# Reading a Nanobody Interface: A Target from the Asp23/Gls24 Family

## The starting design and how it sits

The target is an Asp23/Gls24 family envelope stress response protein from Williamsia; the sequence used may be one domain of it.

Target sequence: MSSDAEVADAVVAATTSVPGVTGLNSGRFGEVATYTAGRRIVGVRLQEFSGEVHIEVDLSRNVMDTADAVRAAAEKASGRTITVIVEDVTVADPPPGEIADHDAVVGTQDPPGLAAADGDR

The binder is a nanobody, a single antibody domain that reaches its target through three loops, CDR1, CDR2 and CDR3, and sometimes through its framework.

Starting binder sequence: DVQLVESGGGLVQAGGSLGLSCAASGTIANANSAGWYRQAPGKQREMVATSLRGGGTLYADSAKGRFTISRDNAKNTVYLQMNSLKPEDTAVYYCNYKDLDESGRVRNYWGQGTQVTVSS

Structure prediction before any mutation:
């Protein structure tokens, strides 16, 4: 039996691996989290057979496609029925060497910078 | 800052195997995930395999059963063993570490990439 902490970690990893996800979100009052010994896992709230994942997404991608991909990945990672809530939107840089989605216009210009799915840029 | 260096890429015939490694300059034990992505020319980068904090793993459907991710925390290194390689596995493979700040925002660390080419 996987603990909620193990399941939440798997859900976080699956969620953050979906293109277009820029972060997890704990809700307006910080209420959406899974607590483990010594750690707070933001944005994931689990029940025995279901759960919620609250995310922030990249405006440069279709928000509904991103949310659907997160739901599928989180359900696969957890074995539970997952509801995805998009709490906020941001702009993320693409990984090095990837074409920036919001700046990838056919033949008209270089992007102002490459957008990546890393949080450091 | 974490720096990541990939190695192990190269040219291999279909059906062959390659092992990739990624050495980190900082500890990987605290990362939410450490893993591998790949990008073929003209395509978007896709996740291949991810090693989770706590020991679990995730694989893309295209990799499941053929690729194995592992890591050695003492060496700050994550590995990808690729077996039964196919021409469609041809891509630049990137090492990736993900961490979350206290607000839940994703922080990504990327390697420079290593080329894997699978000939038919």
């Amino acid at each position: 039996m996987s603990s909620d902490a193990e399941v939440a970690d798997a859900v976080v990893a699956a969620t953050t691996s979906v293109p277009g996800v820029t972060g997890l979100n704990s809700g307006r009052f910080g209420e959406v989290a899974t607590y483990t010994a010594g750690r707070r896992i933001v944005g994931v709230r689990l029940q025995e057979f279901s759960g919620e994942v609250h995310i922030e997404v990249d405006l440069s991608r279709n928000v509904m496609d991103t949310a659907d991909a997160v739901r599928a990945a989180a359900e696969k990672a957890s074995g539970r029925t997952i509801t995805v809530i998009v709490e906020d939107v941001t702009v993320a840089d693409p990984p090095p060497g990837e074409i920036a989605d919001h700046d990838a216009v056919v033949g008209t210009q270089d992007p102002p910078g490459l957008a990546a799915a890393d949080g450091d840029r | 800052d974490v720096q990541l260096v990939e190695s192990g890429g190269g040219l291999v015939q279909a059906g062959g195997s390659l092992g990739l490694s990624c050495a980190a300059s900082g500890t990987i034990a605290n990362a939410n995930s450490a893993g591998w992505y790949r990008q073929a020319p003209g395509k978007q980068r896709e996740m291949v395999a991810t090693s989770l904090r706590g020991g679990g793993t995730l694989y893309a459907d295209s990799a499941k059963g053929r690729f194995t991710i592992s890591r050695d925390n003492a060496k700050n290194t994550v590995y990808l063993q690729m077996n039964s390689l196919k021409p469609e596995d041809t891509a630049v493979y990137y090492c990736n570490y993900k961490d979350l700040d206290e607000s839940g925002r994703v922080r990504n660390y990327w390697g420079q990439g290593t080329q894997v080419t699978v000939s038919s």

Residues are numbered sequentially along each chain. Every structure and every outcome described here is computed, not measured, so whether any of these designs really binds is unknown.

In the starting model, the binder's CDR3 lies along a target strand. The backbones of binder G104 and V106 hydrogen-bond with those of target L24 and T22, and the V106 side chain also rests against target T16 and T22. Binder K98 sits against T16, on a target helix. From CDR2, binder L52 and L58 cover target A13 and A14 on that same helix. The framework contributes too: binder R45 and W110 pack against the target's proline loop at P95 and P96, R45 hydrogen-bonds to the backbone of P96, and Q39 lies against E98. Two spots look less comfortable, with like charges close together: binder R53 near target R39, and binder K64 near target K76.

Each trial below changes the reference, meaning the best design so far. Try to answer each question before reading on.

## CDR3 along the strand

Trial 1. What happens when two CDR3 positions change together, L100F and N108K?

Prediction: the predicted effect is strongly negative, and the reference stays as it is. In the reference, L100 only grazes target V12, T16 and L24, while N108 has no steady contact. With both substitutions, the model no longer places the binder reliably, so no new contacts can be read. The larger ring of F100 may crowd this spot, but that is an inference, and the pair cannot be separated.

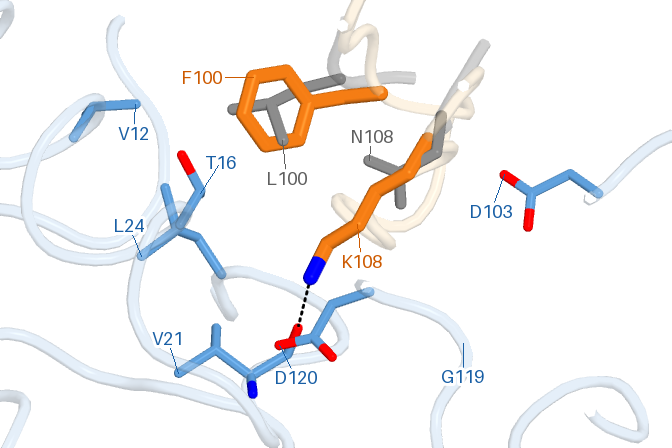
Close-up of L100F and N108K near target V12, T16, V21, L24, D103, G119 and D120, with old side chains gray, new ones orange and target residues blue. Throughout, dashed lines are the polar contacts of just the one model drawn; only those that persist from model to model count as bonds in the text.

Trial 2. What does S103A do, trimming a small polar side chain in CDR3?

Prediction: the predicted effect is neutral, so S103 stays in the reference. Both S103 and A103 lie at the margin of target L24 and V42, and the pose moves a little. The likely reason is that the lost hydroxyl had no firm partner on the target.

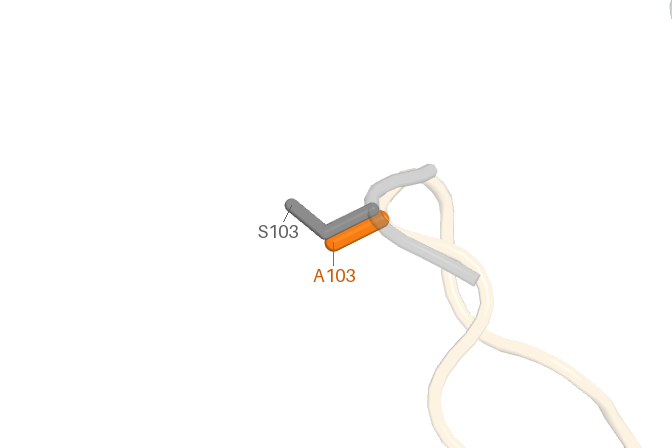
Close-up of S103A, where no target residue is close enough to be drawn.

Trial 3. What does K98R do, exchanging one positively charged CDR3 side chain for another?

Prediction: essentially no change in predicted binding, and the reference keeps K98. K98 packs against target T16; R98 does the same and adds a side-chain hydrogen bond to the T16 backbone. In the shifted pose, however, binder R45 loses its packing on P95 and its hydrogen bond to the P96 backbone, and W110 loses its packing on P95. Gains and losses may roughly cancel.

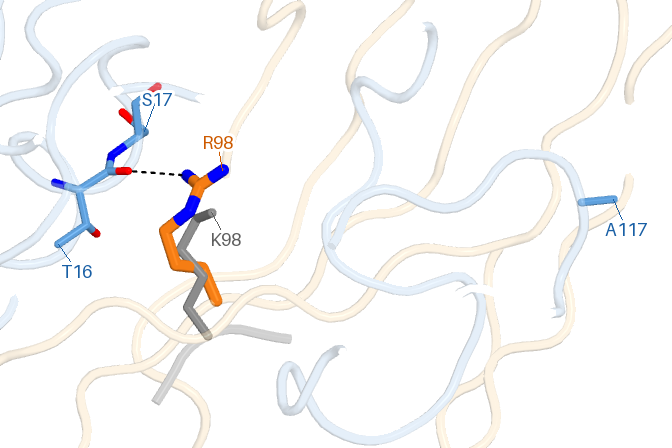
Close-up of K98R beside target T16, S17 and A117.

Trial 4. What follows from E102Q and R105Y, which together remove two opposite charges from CDR3?

Prediction: the predicted effect is negative, and neither substitution is kept. E102 has only a glancing contact with target V42, and R105 has similarly light ones with T22, G23 and E56. The new model gives no dependable placement, so what replaces them is unclear. Losing the positive charge of R105 near the negative E56 may contribute, though E102Q could equally be involved.

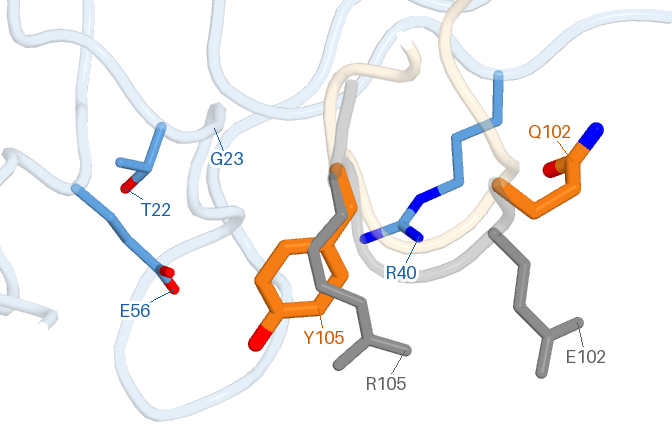
Close-up of R105Y and E102Q near target T22, G23, R40 and E56.

Trial 5. What does N108Q do, lengthening a polar CDR3 side chain while keeping its amide?

Prediction: the predicted effect is positive, and Q108 joins the reference. Neither N108 nor Q108 holds a steady contact with the target, so direct contact does not explain the gain. The differences appear elsewhere in a shifted pose: the K98 side chain now hydrogen-bonds to the backbone of target S17, L100 packs on T16, and R53 is no longer crowded against the like-charged R39.

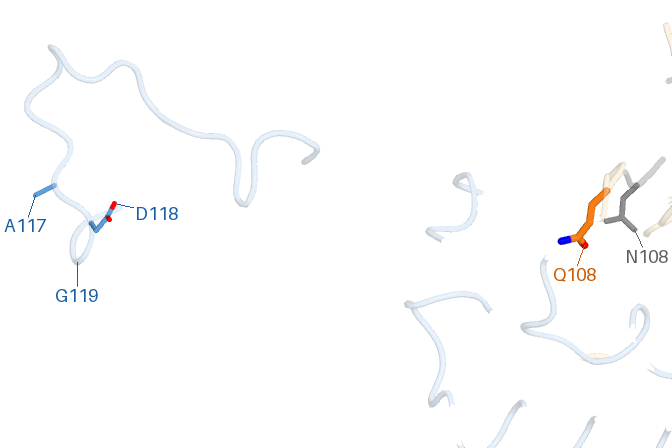
Close-up of N108Q near target A117, D118 and G119.

## CDR2 over the helices, and its CDR3 neighbours

Trial 6. What happens when CDR2 takes R53K and G56L together?

Prediction: a positive predicted effect, and both substitutions enter the reference. K53 keeps the slight contact R53 had with target A13. G56 has no steady target contact, whereas L56 packs on K76 and A77, on a second target helix. There are costs: R45 no longer packs on P95, W110 leaves P96, and the salt bridge between binder R105 and target E56 is lost. A hydrophobic side chain where glycine had none is a plausible source of the gain, but the trial does not isolate it.

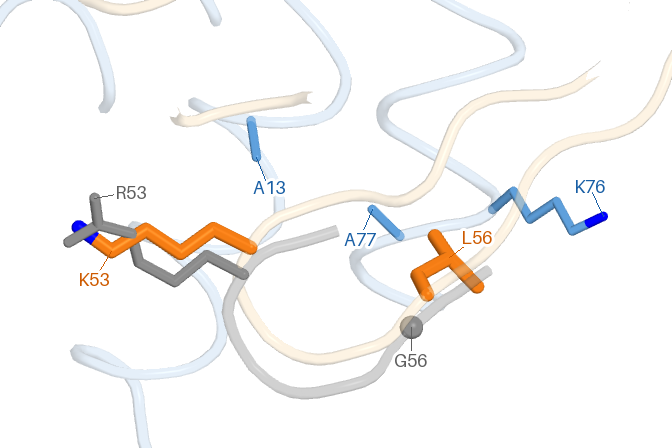
Close-up of G56L and R53K near target A13, K76 and A77.

Trial 7. What do L56M in CDR2 and K98Y in CDR3 do as a pair?

Prediction: the predicted effect is strongly negative, and the reference keeps L56 and K98. There, L56 packs on target K76 and A77, and the K98 side chain hydrogen-bonds to the backbones of T16 and S17. The new model is too uncertain to show what M56 or Y98 would touch. Exchanging a charged side chain for an aromatic one at position 98 may be costly, but L56M changes at the same time.

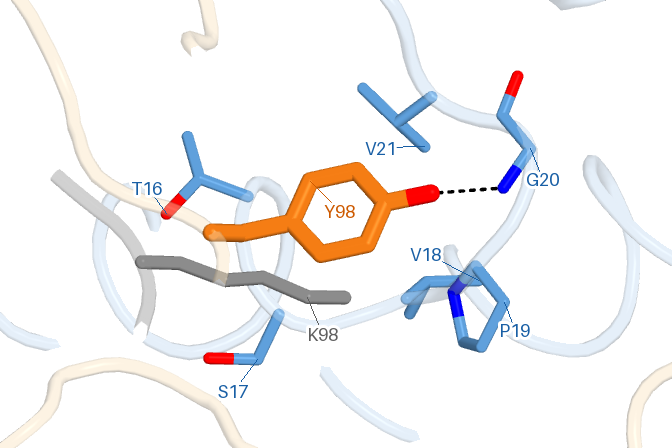
Close-up of K98Y near target T16, S17, V18, P19, G20 and V21.

Trial 8. What do the neighbouring CDR3 substitutions G104S and R105P do?

Prediction: together they have a strongly negative predicted effect, and neither is carried forward. G104 pairs with target L24 backbone to backbone. S104 instead uses its side chain to hydrogen-bond to the L24 backbone, and it also hydrogen-bonds to E56. Position 105 merely brushes T22 and G23 in both versions. The binder settles into a different pose, and losing the backbone pairing with the strand may outweigh the new polar contacts.

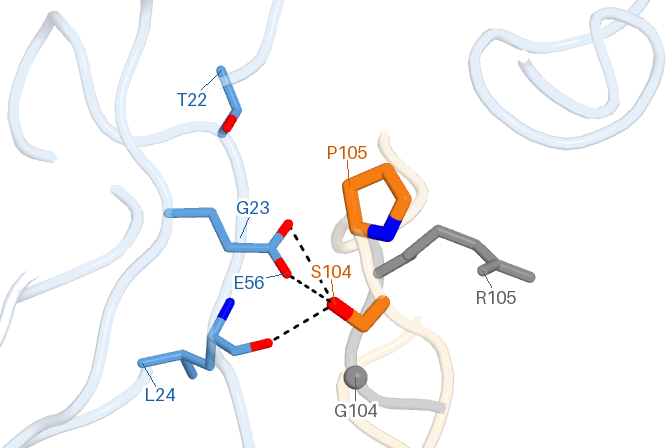
Close-up of G104S and R105P near target T22, G23, L24 and E56.

Trial 9. What does K53R do in CDR2, again keeping the positive charge?

Prediction: the predicted effect is neutral, and K53 remains. Both side chains make only a light contact with target A13, and their shared charge may be why they behave alike. The shifted pose gains packing of Q39 on E98, and of R45 and W110 on P95. Why these extra contacts bring no predicted benefit is not clear from the model.

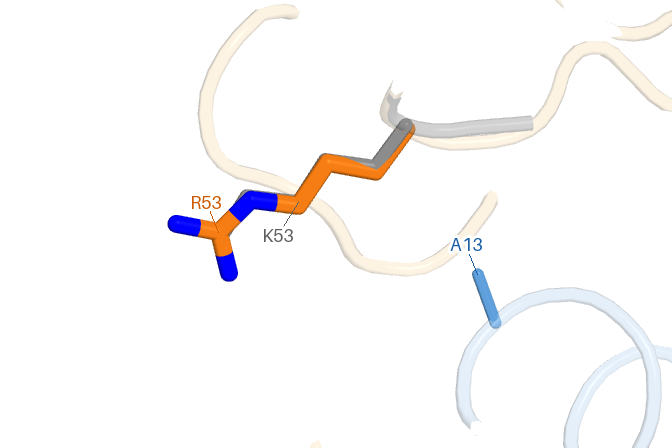
Close-up of K53R near target A13.

## CDR1 beside the first helix

Trial 10. What happens when CDR1 takes N32Y and S33A?

Prediction: the predicted effect is strongly negative, so N32 and S33 stay. N32 lightly touches target V12, A13 and T16. Y32 finds more to hold, packing on D9 and V12 and hydrogen-bonding to D9. S33 makes a slight contact with S17, and A33 a slight one with A13. Elsewhere, L56 loses its packing on K76, and K98 loses its hydrogen bond to the S17 backbone. The bulk of Y32 may force this rearrangement, although S33A cannot be ruled out as a contributor.

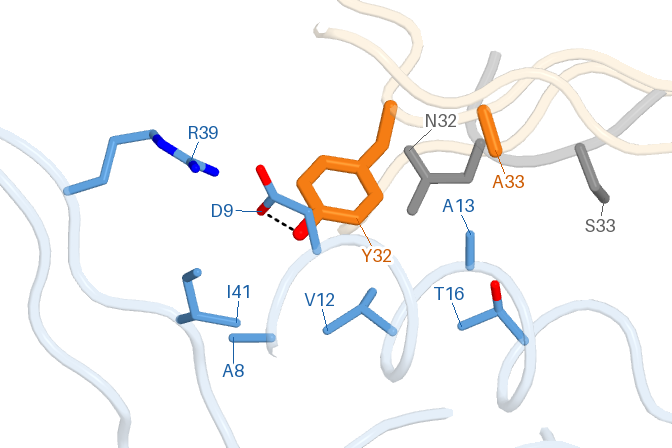
Close-up of N32Y and S33A near target A8, D9, V12, A13, T16, R39 and I41.

## Positions 56, 104 and 106

Trial 11. What do L56P in CDR2 and G104F in CDR3 do together?

Prediction: the predicted effect is negative, and the reference is unchanged. The contacts themselves look well preserved. P56 still packs on target K76 and A77, as L56 does. F104 keeps the backbone pairing with L24 and adds packing on V42. The pose shifts, but nothing in these contacts accounts for the loss, and the two substitutions cannot be told apart.

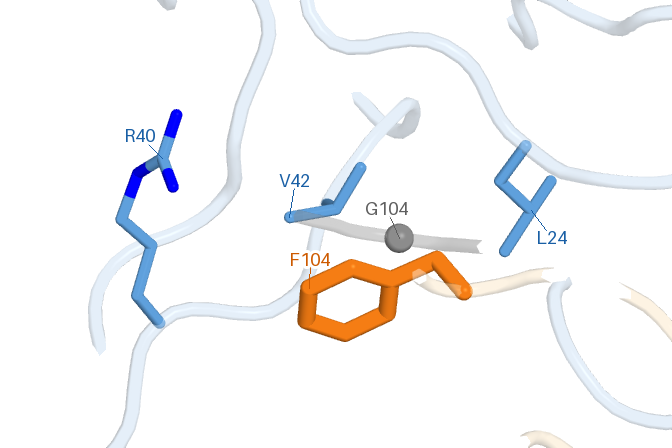
Close-up of G104F near target L24, R40 and V42.

Trial 12. What does L56Y do on its own, placing an aromatic ring in CDR2?

Prediction: strongly negative, in terms of predicted effect, and L56 is retained. L56 packs on target K76 and A77; Y56 packs on A10 instead. The shifted pose gains packing of T50 on S17, L58 on A14 and K98 on T16, but K98 loses its hydrogen bond to the S17 backbone. Because this substitution stands alone, the loss belongs to it. Tyrosine is probably too large to take leucine's place here.

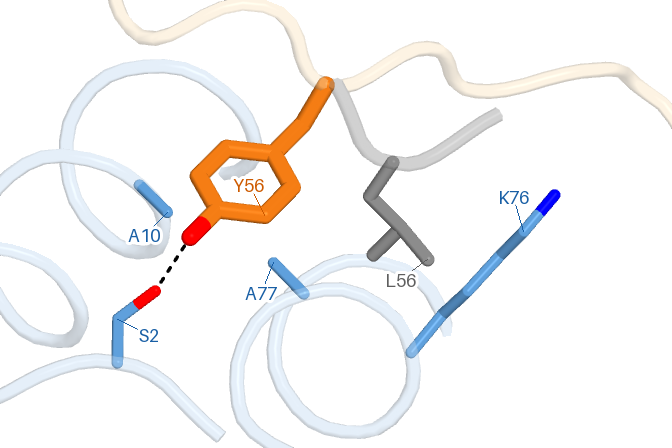
Close-up of L56Y near target S2, A10, K76 and A77.

Trial 13. What does V106A do, shortening a hydrophobic side chain in CDR3?

Prediction: the predicted effect is strongly negative, and V106 stays. V106 packs on target T16 and T22 and pairs with the T22 backbone. A106 keeps that pairing and the packing on T22, but loses T16. In the shifted pose, K98 gives up its hydrogen bond to the S17 backbone, and K53 comes close to the like-charged R39. The smaller side chain probably leaves too little hydrophobic contact.

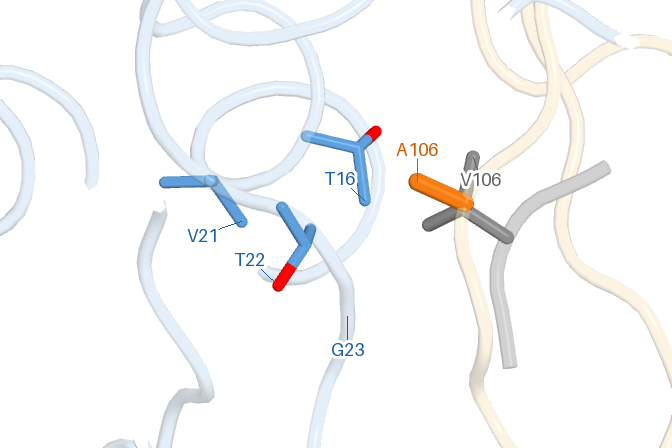
Close-up of V106A near target T16, V21, T22 and G23.

## CDR2 between the two helices

Trial 14. What happens with N32Q in CDR1 and L58F in CDR2?

Prediction: the predicted effect is positive, and both substitutions join the reference. Q32 touches target V12, A13 and T16 as lightly as N32 did. L58 packs on K76, while F58 packs on both A73 and K76. In the shifted pose, R45 regains the proline loop, packing on P95 and hydrogen-bonding through its side chain to the P96 backbone; its own backbone also hydrogen-bonds to E98. The larger F58 may help by covering more of the helix, but the gain belongs to the pair.

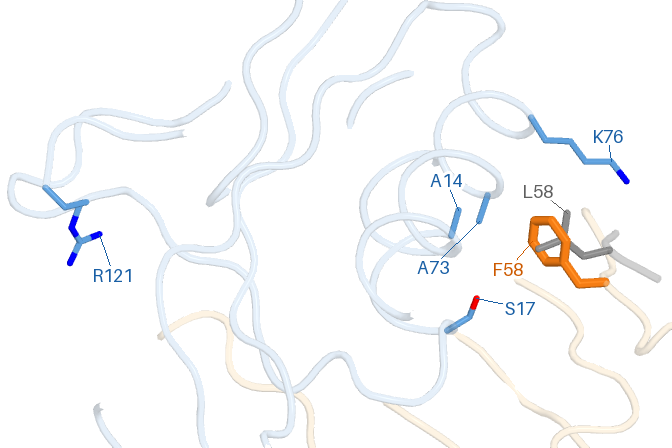
Close-up of L58F near target A14, S17, A73, K76 and R121.

Trial 15. What do L52N and F58R do, making two hydrophobic CDR2 positions polar?

Prediction: a strongly negative predicted effect, and the reference keeps L52 and F58. L52 packs on target A13 and A14, but N52 reaches only A13. F58 packs on A73 and K76, whereas R58 makes only faint contacts with S17, V18, A69 and A73. L56 also loses A77, K98 its hydrogen bond to the S17 backbone, and R45 its backbone hydrogen bond to E98. Placing a positive charge near K76 may be part of the problem, though L52N is not excluded.

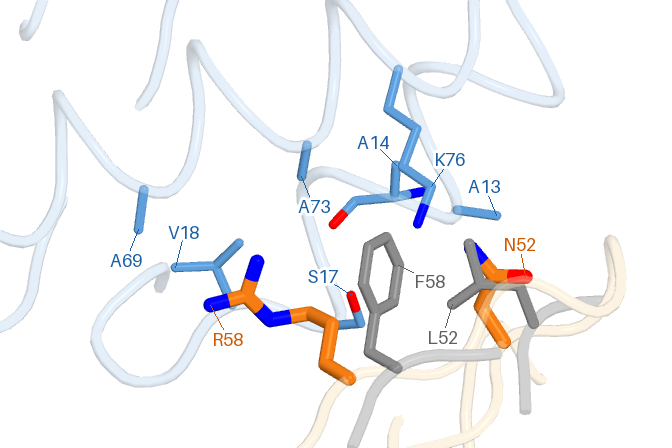
Close-up of F58R and L52N near target A13, A14, S17, V18, A69, A73 and K76.

## The outer edges of CDR1 and CDR3

Trial 16. What do A29Y in CDR1 and D101L in CDR3 do together?

Prediction: no real change in predicted effect, and neither is adopted. Neither position has a steady target contact before or after, which may be why the pair matters little. The pose shifts, L100 gains packing on target L24, and R45 loses its backbone hydrogen bond to E98.

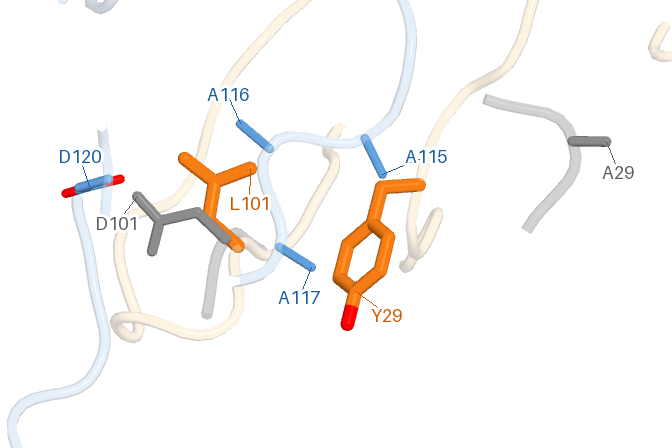
Close-up of A29Y and D101L near target A115, A116, A117 and D120, with the old binder laid onto the new pose.

## The complete design

The best design overall is the reference from trial 14. It carries N32Q, R53K, G56L, L58F and N108Q, and its predicted effect relative to the starting design is strongly positive.

Final binder sequence: DVQLVESGGGLVQAGGSLGLSCAASGTIANAQSAGWYRQAPGKQREMVATSLKGGLTFYADSAKGRFTISRDNAKNTVYLQMNSLKPEDTAVYYCNYKDLDESGRVRQYWGQGTQVTVSS

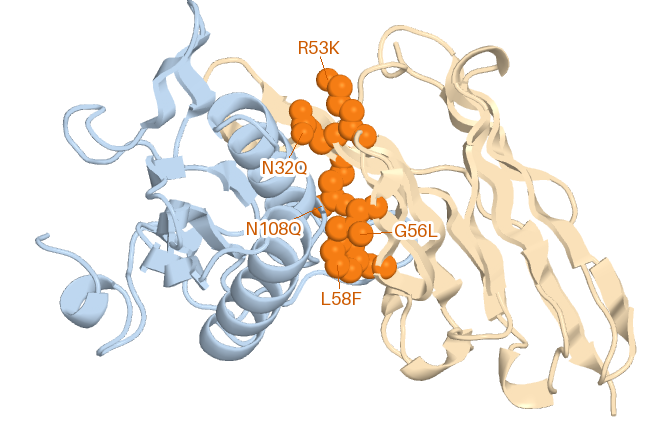
The whole final complex, with the target pale blue, the binder pale orange and the side chains that differ from the start shown as orange spheres.

## What this target wants from a binder

The predictions favor a hydrophobic CDR2 surface over the two helices. Leucine at 52 covers target A13 and A14, leucine at 56 covers K76 and A77, and phenylalanine at 58 covers A73 and K76. Tyrosine at 56 is clearly disfavored on its own. Polar replacements at 52 and 58 fare badly too, but were tried only together.

In CDR3, the predictions favor valine at 106, since alanine alone is strongly negative. Position 104 supplies a backbone pairing with target L24; glycine is the safest choice seen, though serine and phenylalanine were each tested with a partner. At 98, a positively charged side chain suits the helix end at T16 and S17: arginine matches lysine, while tyrosine appears only in a failing pair. Glutamine at 108 helps in the model without touching the target, a reminder that some effects are indirect.

The proline loop and E98 are met by framework residues Y37, Q39, R45 and W110. None of these was varied, so their importance is inferred from contacts alone. Positions 53 and 103 tolerate the conservative changes tried. What the predictions advise against is extra bulk at 56, lost hydrophobic bulk at 106 and, more tentatively, added positive charge beside K76.